Nanobody variants against the glycine cleavage system H protein

This site on the glycine cleavage system H protein posed a problem of mixed chemistry. Glutamates lay among aromatic and other nonpolar side chains, so a binder had to cover greasy surface while accommodating charges that are costly to remove from water. All structures and binding effects described here were predicted by computation, and none was measured.

Target sequence: MAEKEKLYFTNEHEWIEVISEDYVRIGISDYAVEQLGDVVFVELPAVNDTMKKEEGFATVESVKSSSDIYGPVEGTIVKVNDSLEDEPEKLNDAPFSAGWIVEVQVSGQLNTEEWMDAKTYDEFVSE

Starting nanobody sequence: EVQLVESGGGLVQAGGSLRLFCAASGFTVSFAGVAWLRQAPGKRREWVADIYVKNVTRYADSVKDRFTISRDNAKNTVSLQMNSLKPEDTAIYFCARVRPSALRRSRGLDEAYNYWGQGTQVTVSS

Here is the predicted structure of the unmutated complex.
């Protein structure tokens, strides 16, 4: 189970767990899921798909709306959380753990400078 | 209460420069997204540039390489440096706070921004 304090966050509400210097796990935050409402579908990418920065790699559909999830890194998707096909509510119930979406082998150098830590992210969404 | 106040507008000759300022109160600019938008006469309000947490910035294609958005945390202001101004840059310029729930790439104006300033007029003469 990932501790939120170990995660980085984007301005689009993705979280990033840095597992190693070239390997990350990605999901969406509890704030993002709260804004979406009850999740009914997750359109997942395929293993070996290329992730490009700021391009959509997955789609989350809730009872209220639909939103793309954007890639925070450049790389190759090496794992996908297939359980979200049958149990999309894991995003609502455990966004930082069971609700992970993909793991990515990062191409090039991992750069965390544009990402928020958890404390900064909490300030960002507190309004 | 949240307030945004624009200043720095005026009349300038084409090729000239202006710097706009957005003074914020009721929130801290370093923990928010703040955008500049503009509305030319008879046109819809259009996005110009924004600055997000960790100084992540974006620019509309029409102003890229001419405009620079920046933030002064000590003064709690966001500014827009506008260089190489053209008559088509003539507009009322507004600063707005980005809703935390808004995605940077989509949403209408009401969904993207929760607070607006009154605007400052920029007029670029030929």
């Amino acid at each position: 189970m990932a501790e939120k304090e170990k995660l980085y966050f984007t301005n689009e509400h993705e979280w990033i767990e840095v597992i190693s210097e070239d390997y990350v796990r990605i999901g969406i935050s509890d704030y993002a899921v709260e804004q979406l409402g009850d999740v009914v579908f997750v359109e997942l990418p395929a293993v070996n798909d290329t992730m490009k920065k700021e391009e959509g790699f997955a789609t989350v559909e809730s009872v209220k709306s639909s939103s793309d999830i954007y890639g925070p890194v450049e790389g190759t998707i090496v794992k996908v959380n297939d359980s979200l096909e049958d149990e999309p509510e894991k995003l609502n119930d455990a966004p930082f753990s069971a609700g992970w979406i993909v793991e990515v082998q990062v191409s090039g150098q991992l750069n965390t400078e544009e990402w928020m830590d958890a404390k900064t992210y909490d300030e960002f969404v507190s309004e | 209460e949240v307030q945004l106040v624009e200043s720095g507008g005026g009349l300038v000759q084409a090729g000239g420069s202006l710097r706009l300022f957005c003074a914020a109160s009721g929130f801290t600019v370093s923990f928010a997204g703040v955008a500049w938008l503009r509305q030319a006469p008879g046109k819809r309000r259009e996005w110009v540039a924004d600055i997000y947490v960790k100084n992540v910035t974006r620019y509309a294609d029409s102003v890229k390489d001419r405009f620079t958005i920046s933030r002064d945390n000590a003064k709690n202001t966001v500014s827009l440096q506008m260089n190489s101004l053209k008559p088509e840059d003539t507009a009322i310029y507004f600063c707005a706070r980005v809703r935390p729930s808004a995605l940077r790439r989509s949403r209408g104006l009401d969904e993207a921004y929760n607070y607006w300033g009154q605007g400052t007029q920029v007029t670029v003469s030929s």

Residues were numbered sequentially along each chain, without an antibody numbering scheme. Each mutant was made from and compared with the reference, meaning the best design so far.

The first mutant changed binder phenylalanine 31 to threonine in CDR1, where the ring had rested against target Thr120 and Glu123. Predicted engagement of the target waned, and phenylalanine stayed. The mutant could not be placed reliably on the target, but a polar hydroxyl may have been a poor substitute for nonpolar surface here.

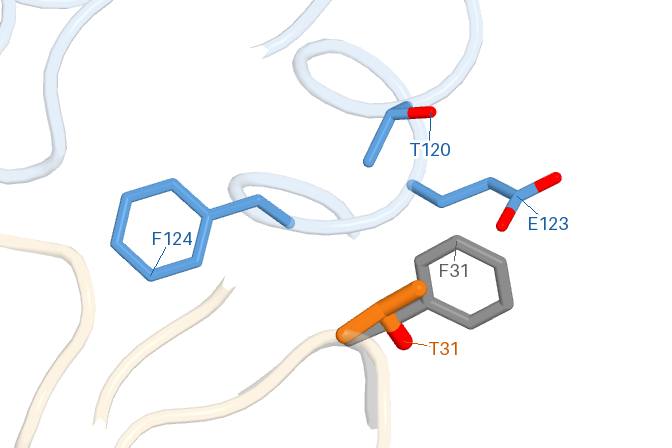
Binder phenylalanine 31 (gray) to threonine (orange), with target Thr120, Glu123 and Phe124 in blue. Only one of the repeated predictions is pictured each time, with dashes for its possible hydrogen bonds; the discussion ignores those that don't recur across predictions.

In CDR2, mutating valine 56 to asparagine replaced a side chain that lay against target Glu114. Computed binding worsened, and the mutation was dropped. No dependable model of the complex emerged. Asparagine is close to valine in size, which suggested that polarity or shape mattered.

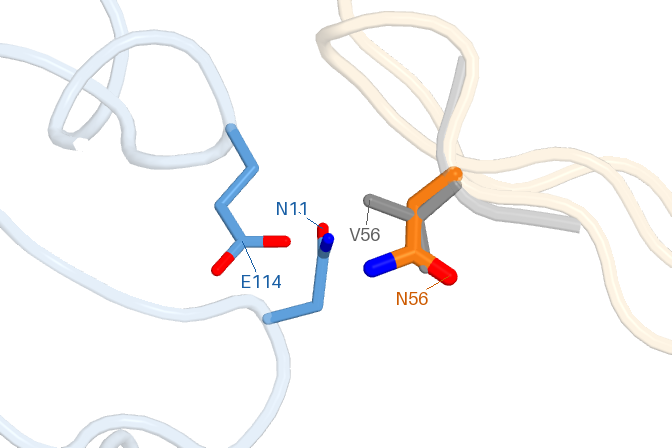
Binder valine 56 to asparagine, with target Asn11 and Glu114.

Leucine 103 to phenylalanine altered a CDR3 residue that only grazed target Glu12 and Ser67. The model indicated essentially unaltered binding, so leucine remained. The ring settled against Glu12, but an aromatic group beside a carboxylate probably offered little.

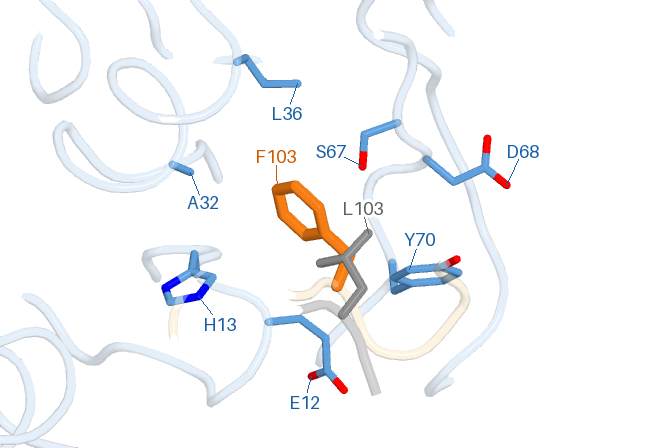
Binder leucine 103 to phenylalanine, with target Glu12, His13, Ser67 and Tyr70 among the residues drawn.

Alanine 32 to isoleucine enlarged a CDR1 residue that had no persistent contact with the target. Put simply, this binder was predicted to stick far less tightly, and alanine was kept. Its placement was uncertain. The branched side chain may have crowded the binder's own loops or the nearby target surface.

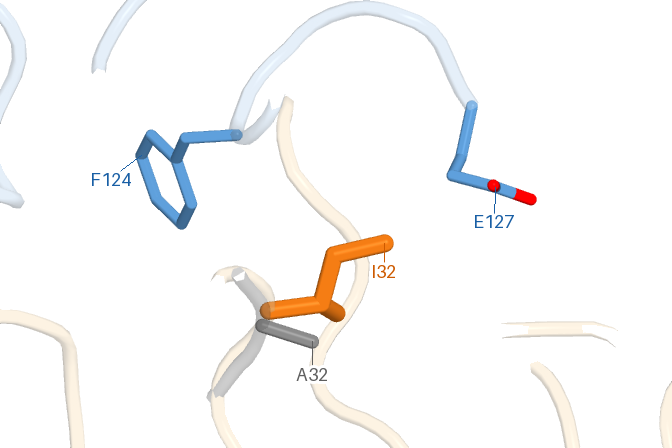
Binder alanine 32 to isoleucine, overlaid on the reference pose, with target Phe124 and Glu127.

A double mutant combined binder phenylalanine 31 to tyrosine with arginine 97 to glutamate. Phe31 had touched target Thr120 and Glu123, while Arg97 in CDR3 had formed a salt bridge with target Glu127. Introducing the pair sharply decreased predicted affinity, and neither was retained. No reliable bound structure resulted. Repulsion between the new glutamate and Glu127 was a plausible cause, although the tyrosine's share could not be separated.

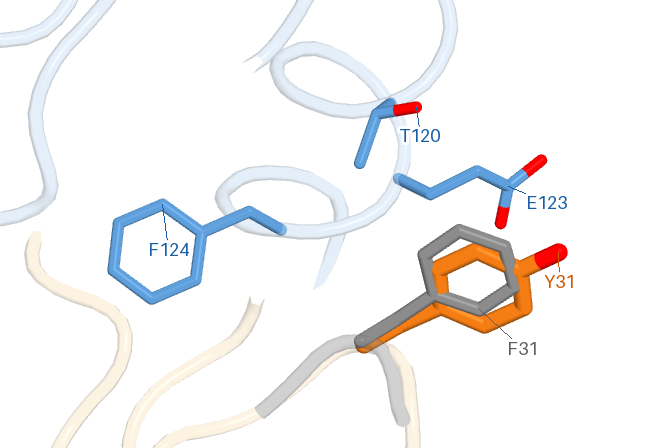
Binder phenylalanine 31 to tyrosine, overlaid on the reference pose, with target Thr120, Glu123 and Phe124.

Valine 53 to proline changed a CDR2 residue that contacted target Met116 and Phe124 and made a backbone hydrogen bond to target Asn11. Modelled engagement intensified greatly, and this mutant became the reference. Proline kept both nonpolar contacts and lost the hydrogen bond, while neighbouring binder Tyr52 gained contact with Phe124. Because its ring restricts the backbone, proline may have held the loop in a shape suited to this hydrophobic patch.

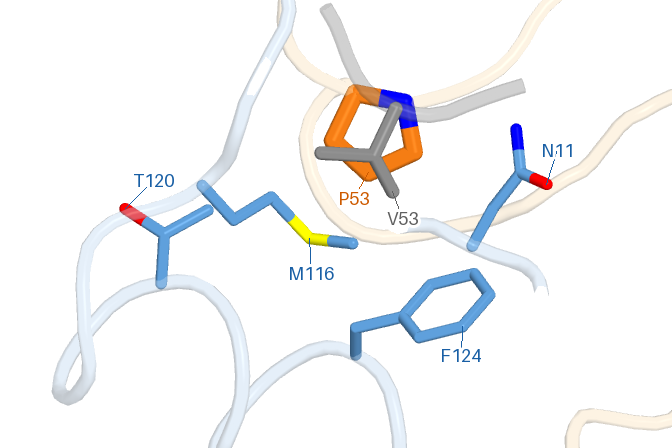
Binder valine 53 to proline, with target Asn11, Met116, Thr120 and Phe124.

With Pro53 in place, binder valine 56 to histidine again varied the contact with target Glu114. The predicted consequence was worse binding, so valine stayed. Histidine still lay against Glu114 and added a hydrogen bond to its backbone, and binder Lys54 gained contact with target Trp115. These additions did not explain the decline, though the cost of stripping water from a polar ring might have contributed.

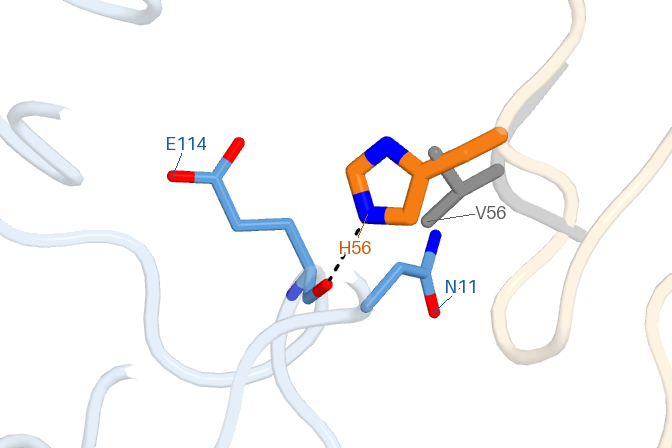
Binder valine 56 to histidine, with target Asn11 and Glu114.

Arginine 104 to lysine exchanged one positive residue for another in CDR3. Arginine had formed salt bridges with target Glu12 and Glu54, made a backbone hydrogen bond to Glu12 and leaned on target Tyr70. The model returned about the same binding, and arginine was kept. Lysine only rested against Glu12, which suggested that the specific salt bridges added little beyond a positive charge near these acids.

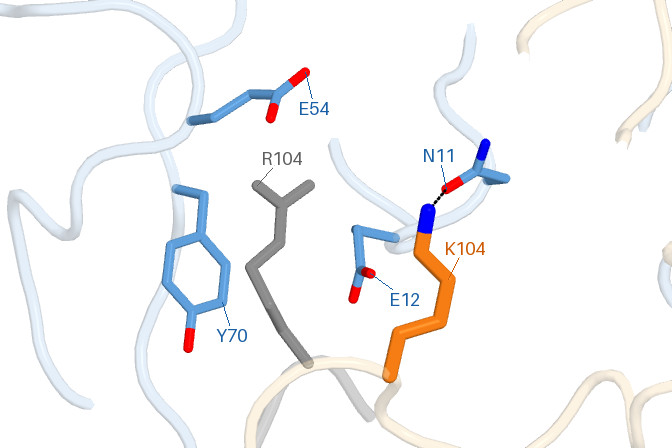
Binder arginine 104 to lysine, with target Asn11, Glu12, Glu54 and Tyr70.

The next mutant paired binder phenylalanine 31 to valine with serine 106 to leucine. Phe31 had met target Thr120 and Glu123, whereas Ser106 in CDR3 had no lasting target contact. Together the mutations were predicted to make the binder stick more tightly, and both entered the reference. Val31 touched only Glu123, and Leu106 found no regular partner, so the contacts left the gain unexplained. Either a compact nonpolar residue at 31 or an effect of leucine on the CDR3 loop could have helped.

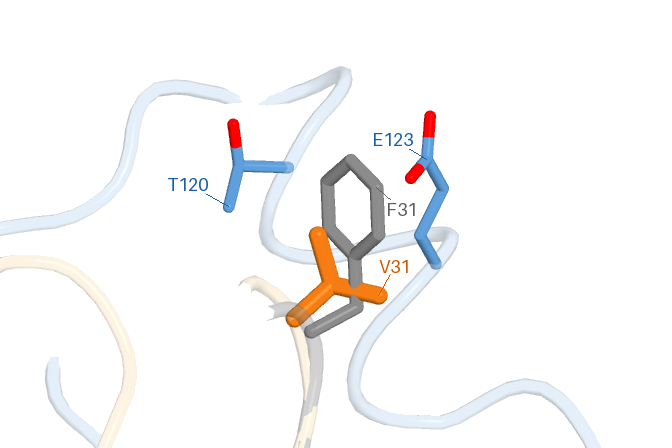
Binder phenylalanine 31 to valine, with target Thr120 and Glu123.

Binder proline 53 to leucine replaced the ring seated against target Met116 and Phe124. Introducing it greatly decreased computed affinity, and proline remained. The complex could no longer be modelled with confidence. Hydrophobicity alone was apparently insufficient, since leucine is nonpolar but is also bulkier and leaves the backbone freer.

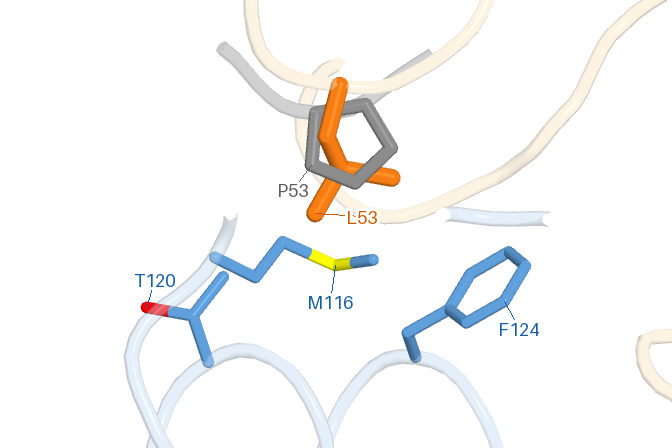
Binder proline 53 to leucine, with target Met116, Thr120 and Phe124.

Binder valine 56 to alanine shortened the side chain beside target Glu114. Engagement waned in the prediction, and the reference stood. Alanine still reached Glu114, presumably with less surface. Taken with asparagine and histidine, it suggested that this position preferred a nonpolar side chain of about valine's size.

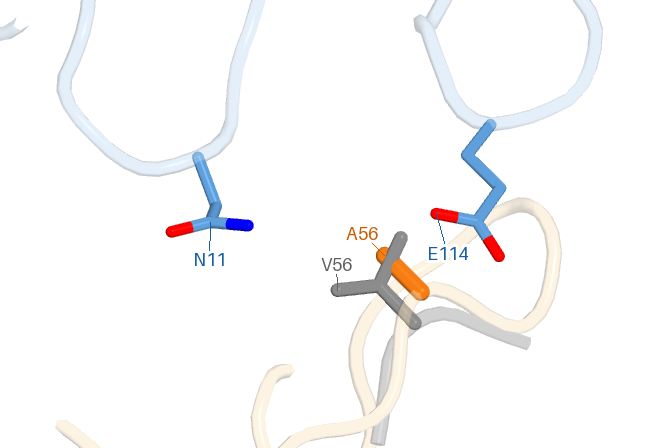
Binder valine 56 to alanine, with target Asn11 and Glu114.

Binder tyrosine 52 to asparagine was tested together with leucine 103 to threonine. Tyr52 had lain against target Asn11 and Phe124, while Leu103 had brushed target Glu12, His13 and Ser67. Predicted binding worsened severely, and both mutations were discarded. There was no trustworthy structure from which to read new contacts. Loss of the aromatic ring beside Phe124 seemed the likelier cause, but neither mutation was tested alone.

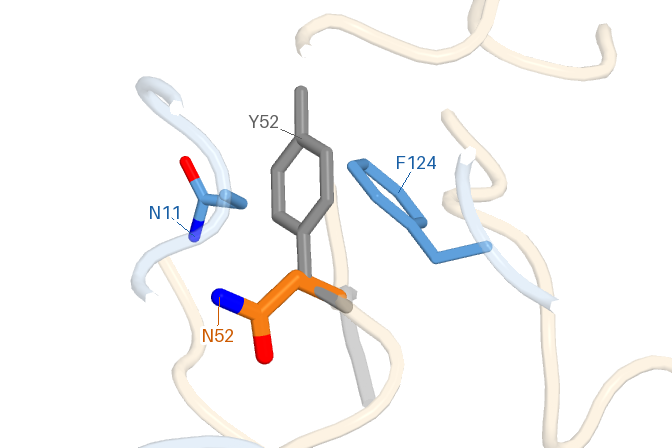
Binder tyrosine 52 to asparagine, overlaid on the reference pose, with target Asn11 and Phe124.

Proline 100 to tyrosine changed a CDR3 residue that nestled against target Tyr31 and Val125 and made a backbone hydrogen bond to target His13. The model indicated heavily impaired binding, so proline was retained. The mutant had no well-defined position on the target. Tyrosine was probably too large for the space, and removing proline may also have loosened the loop.

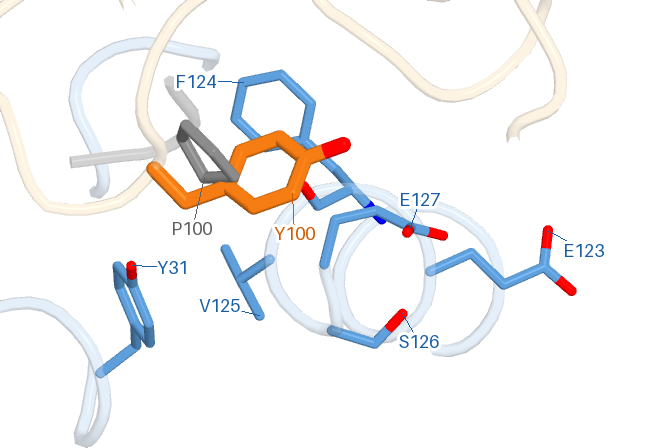
Binder proline 100 to tyrosine, with target Tyr31 and the stretch from Glu123 to Glu127.

Arginine 58 to tyrosine replaced a CDR2 residue that had no consistent contact with the target. This binder was expected to stick more tightly, and it became the reference. Tyr58 lay against target Glu54 and formed a hydrogen bond with it. The rigid ring may have presented its hydroxyl to the glutamate more steadily than the flexible arginine could present its charge.

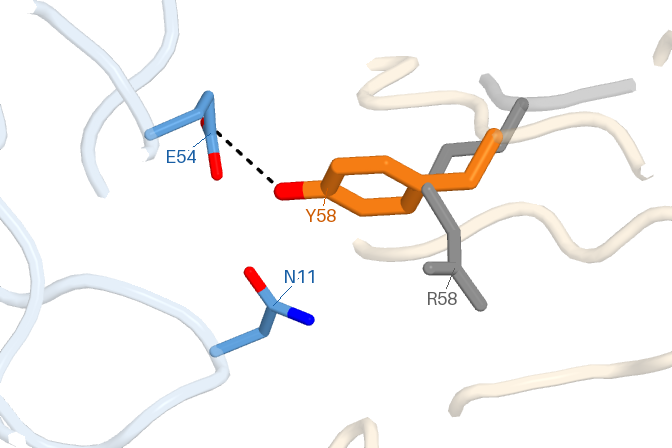
Binder arginine 58 to tyrosine, with target Asn11 and Glu54.

Binder lysine 54 to asparagine removed a charge from CDR2, where the lysine had rested on target Glu114 and Met116. Introducing it left predicted affinity about unchanged, and lysine stayed. Asparagine touched Glu114 and hydrogen bonded to the backbone of target Glu113 and Trp115, perhaps offsetting the lost charge and Met116 contact.

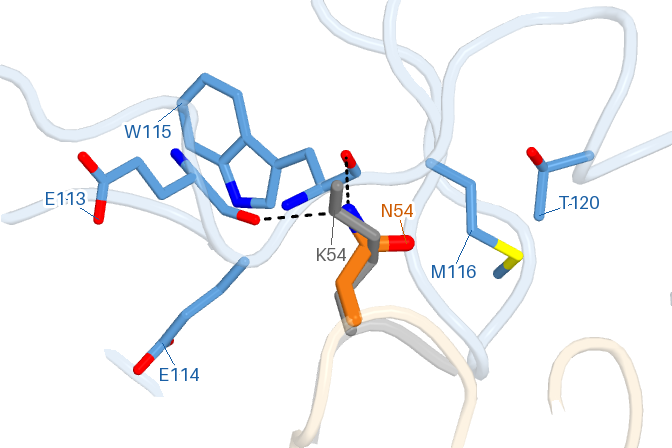
Binder lysine 54 to asparagine, with target Glu113, Glu114, Trp115, Met116 and Thr120.

The best design overall carried phenylalanine 31 to valine, valine 53 to proline, arginine 58 to tyrosine and serine 106 to leucine. It ranked far above the starting nanobody in predicted binding, and its interface was modelled with confidence.

Final sequence: EVQLVESGGGLVQAGGSLRLFCAASGFTVSVAGVAWLRQAPGKRREWVADIYPKNVTYYADSVKDRFTISRDNAKNTVSLQMNSLKPEDTAIYFCARVRPSALRRLRGLDEAYNYWGQGTQVTVSS

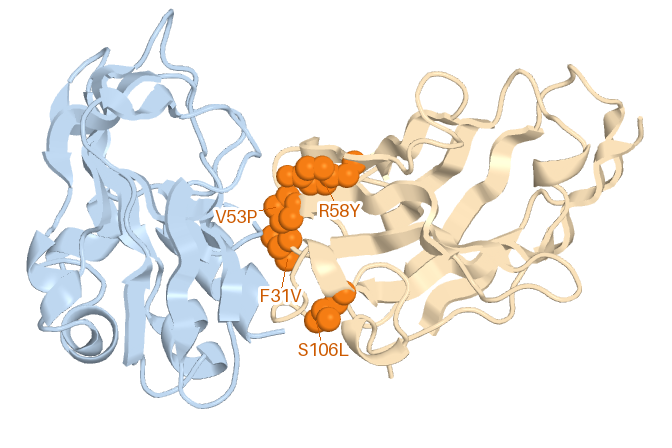
The final complex, with the target in pale blue, the binder in pale orange and the side chains that differ from the start as orange spheres.

The predictions favored a binder that met the target's nonpolar surface with compact, rigid residues: Pro53 against target Met116 and Phe124, and Pro100 against target Tyr31 and Val125. They also favored a branched nonpolar Val56 beside target Glu114 and a hydrogen-bonding Tyr58 at target Glu54. Support for the binder's aromatic Tyr52, its positive Arg97 near target Glu127, and its nonpolar Val31 and Leu106 came only from double mutants. Binder Ser101 contacted target Tyr31 and Gln35 but was never varied, while positions 54, 103 and 104 each tolerated the one substitution tested alone.

The predictions disfavored bulkier residues at binder positions 32, 53 and 100, polar or smaller ones at 56, threonine at 31 and possibly an acid at 97. Even among so many glutamates, extra hydrogen bonds and salt bridges were an unreliable guide, and the predictions appeared to favor side chains of fitting size on well-restrained loops.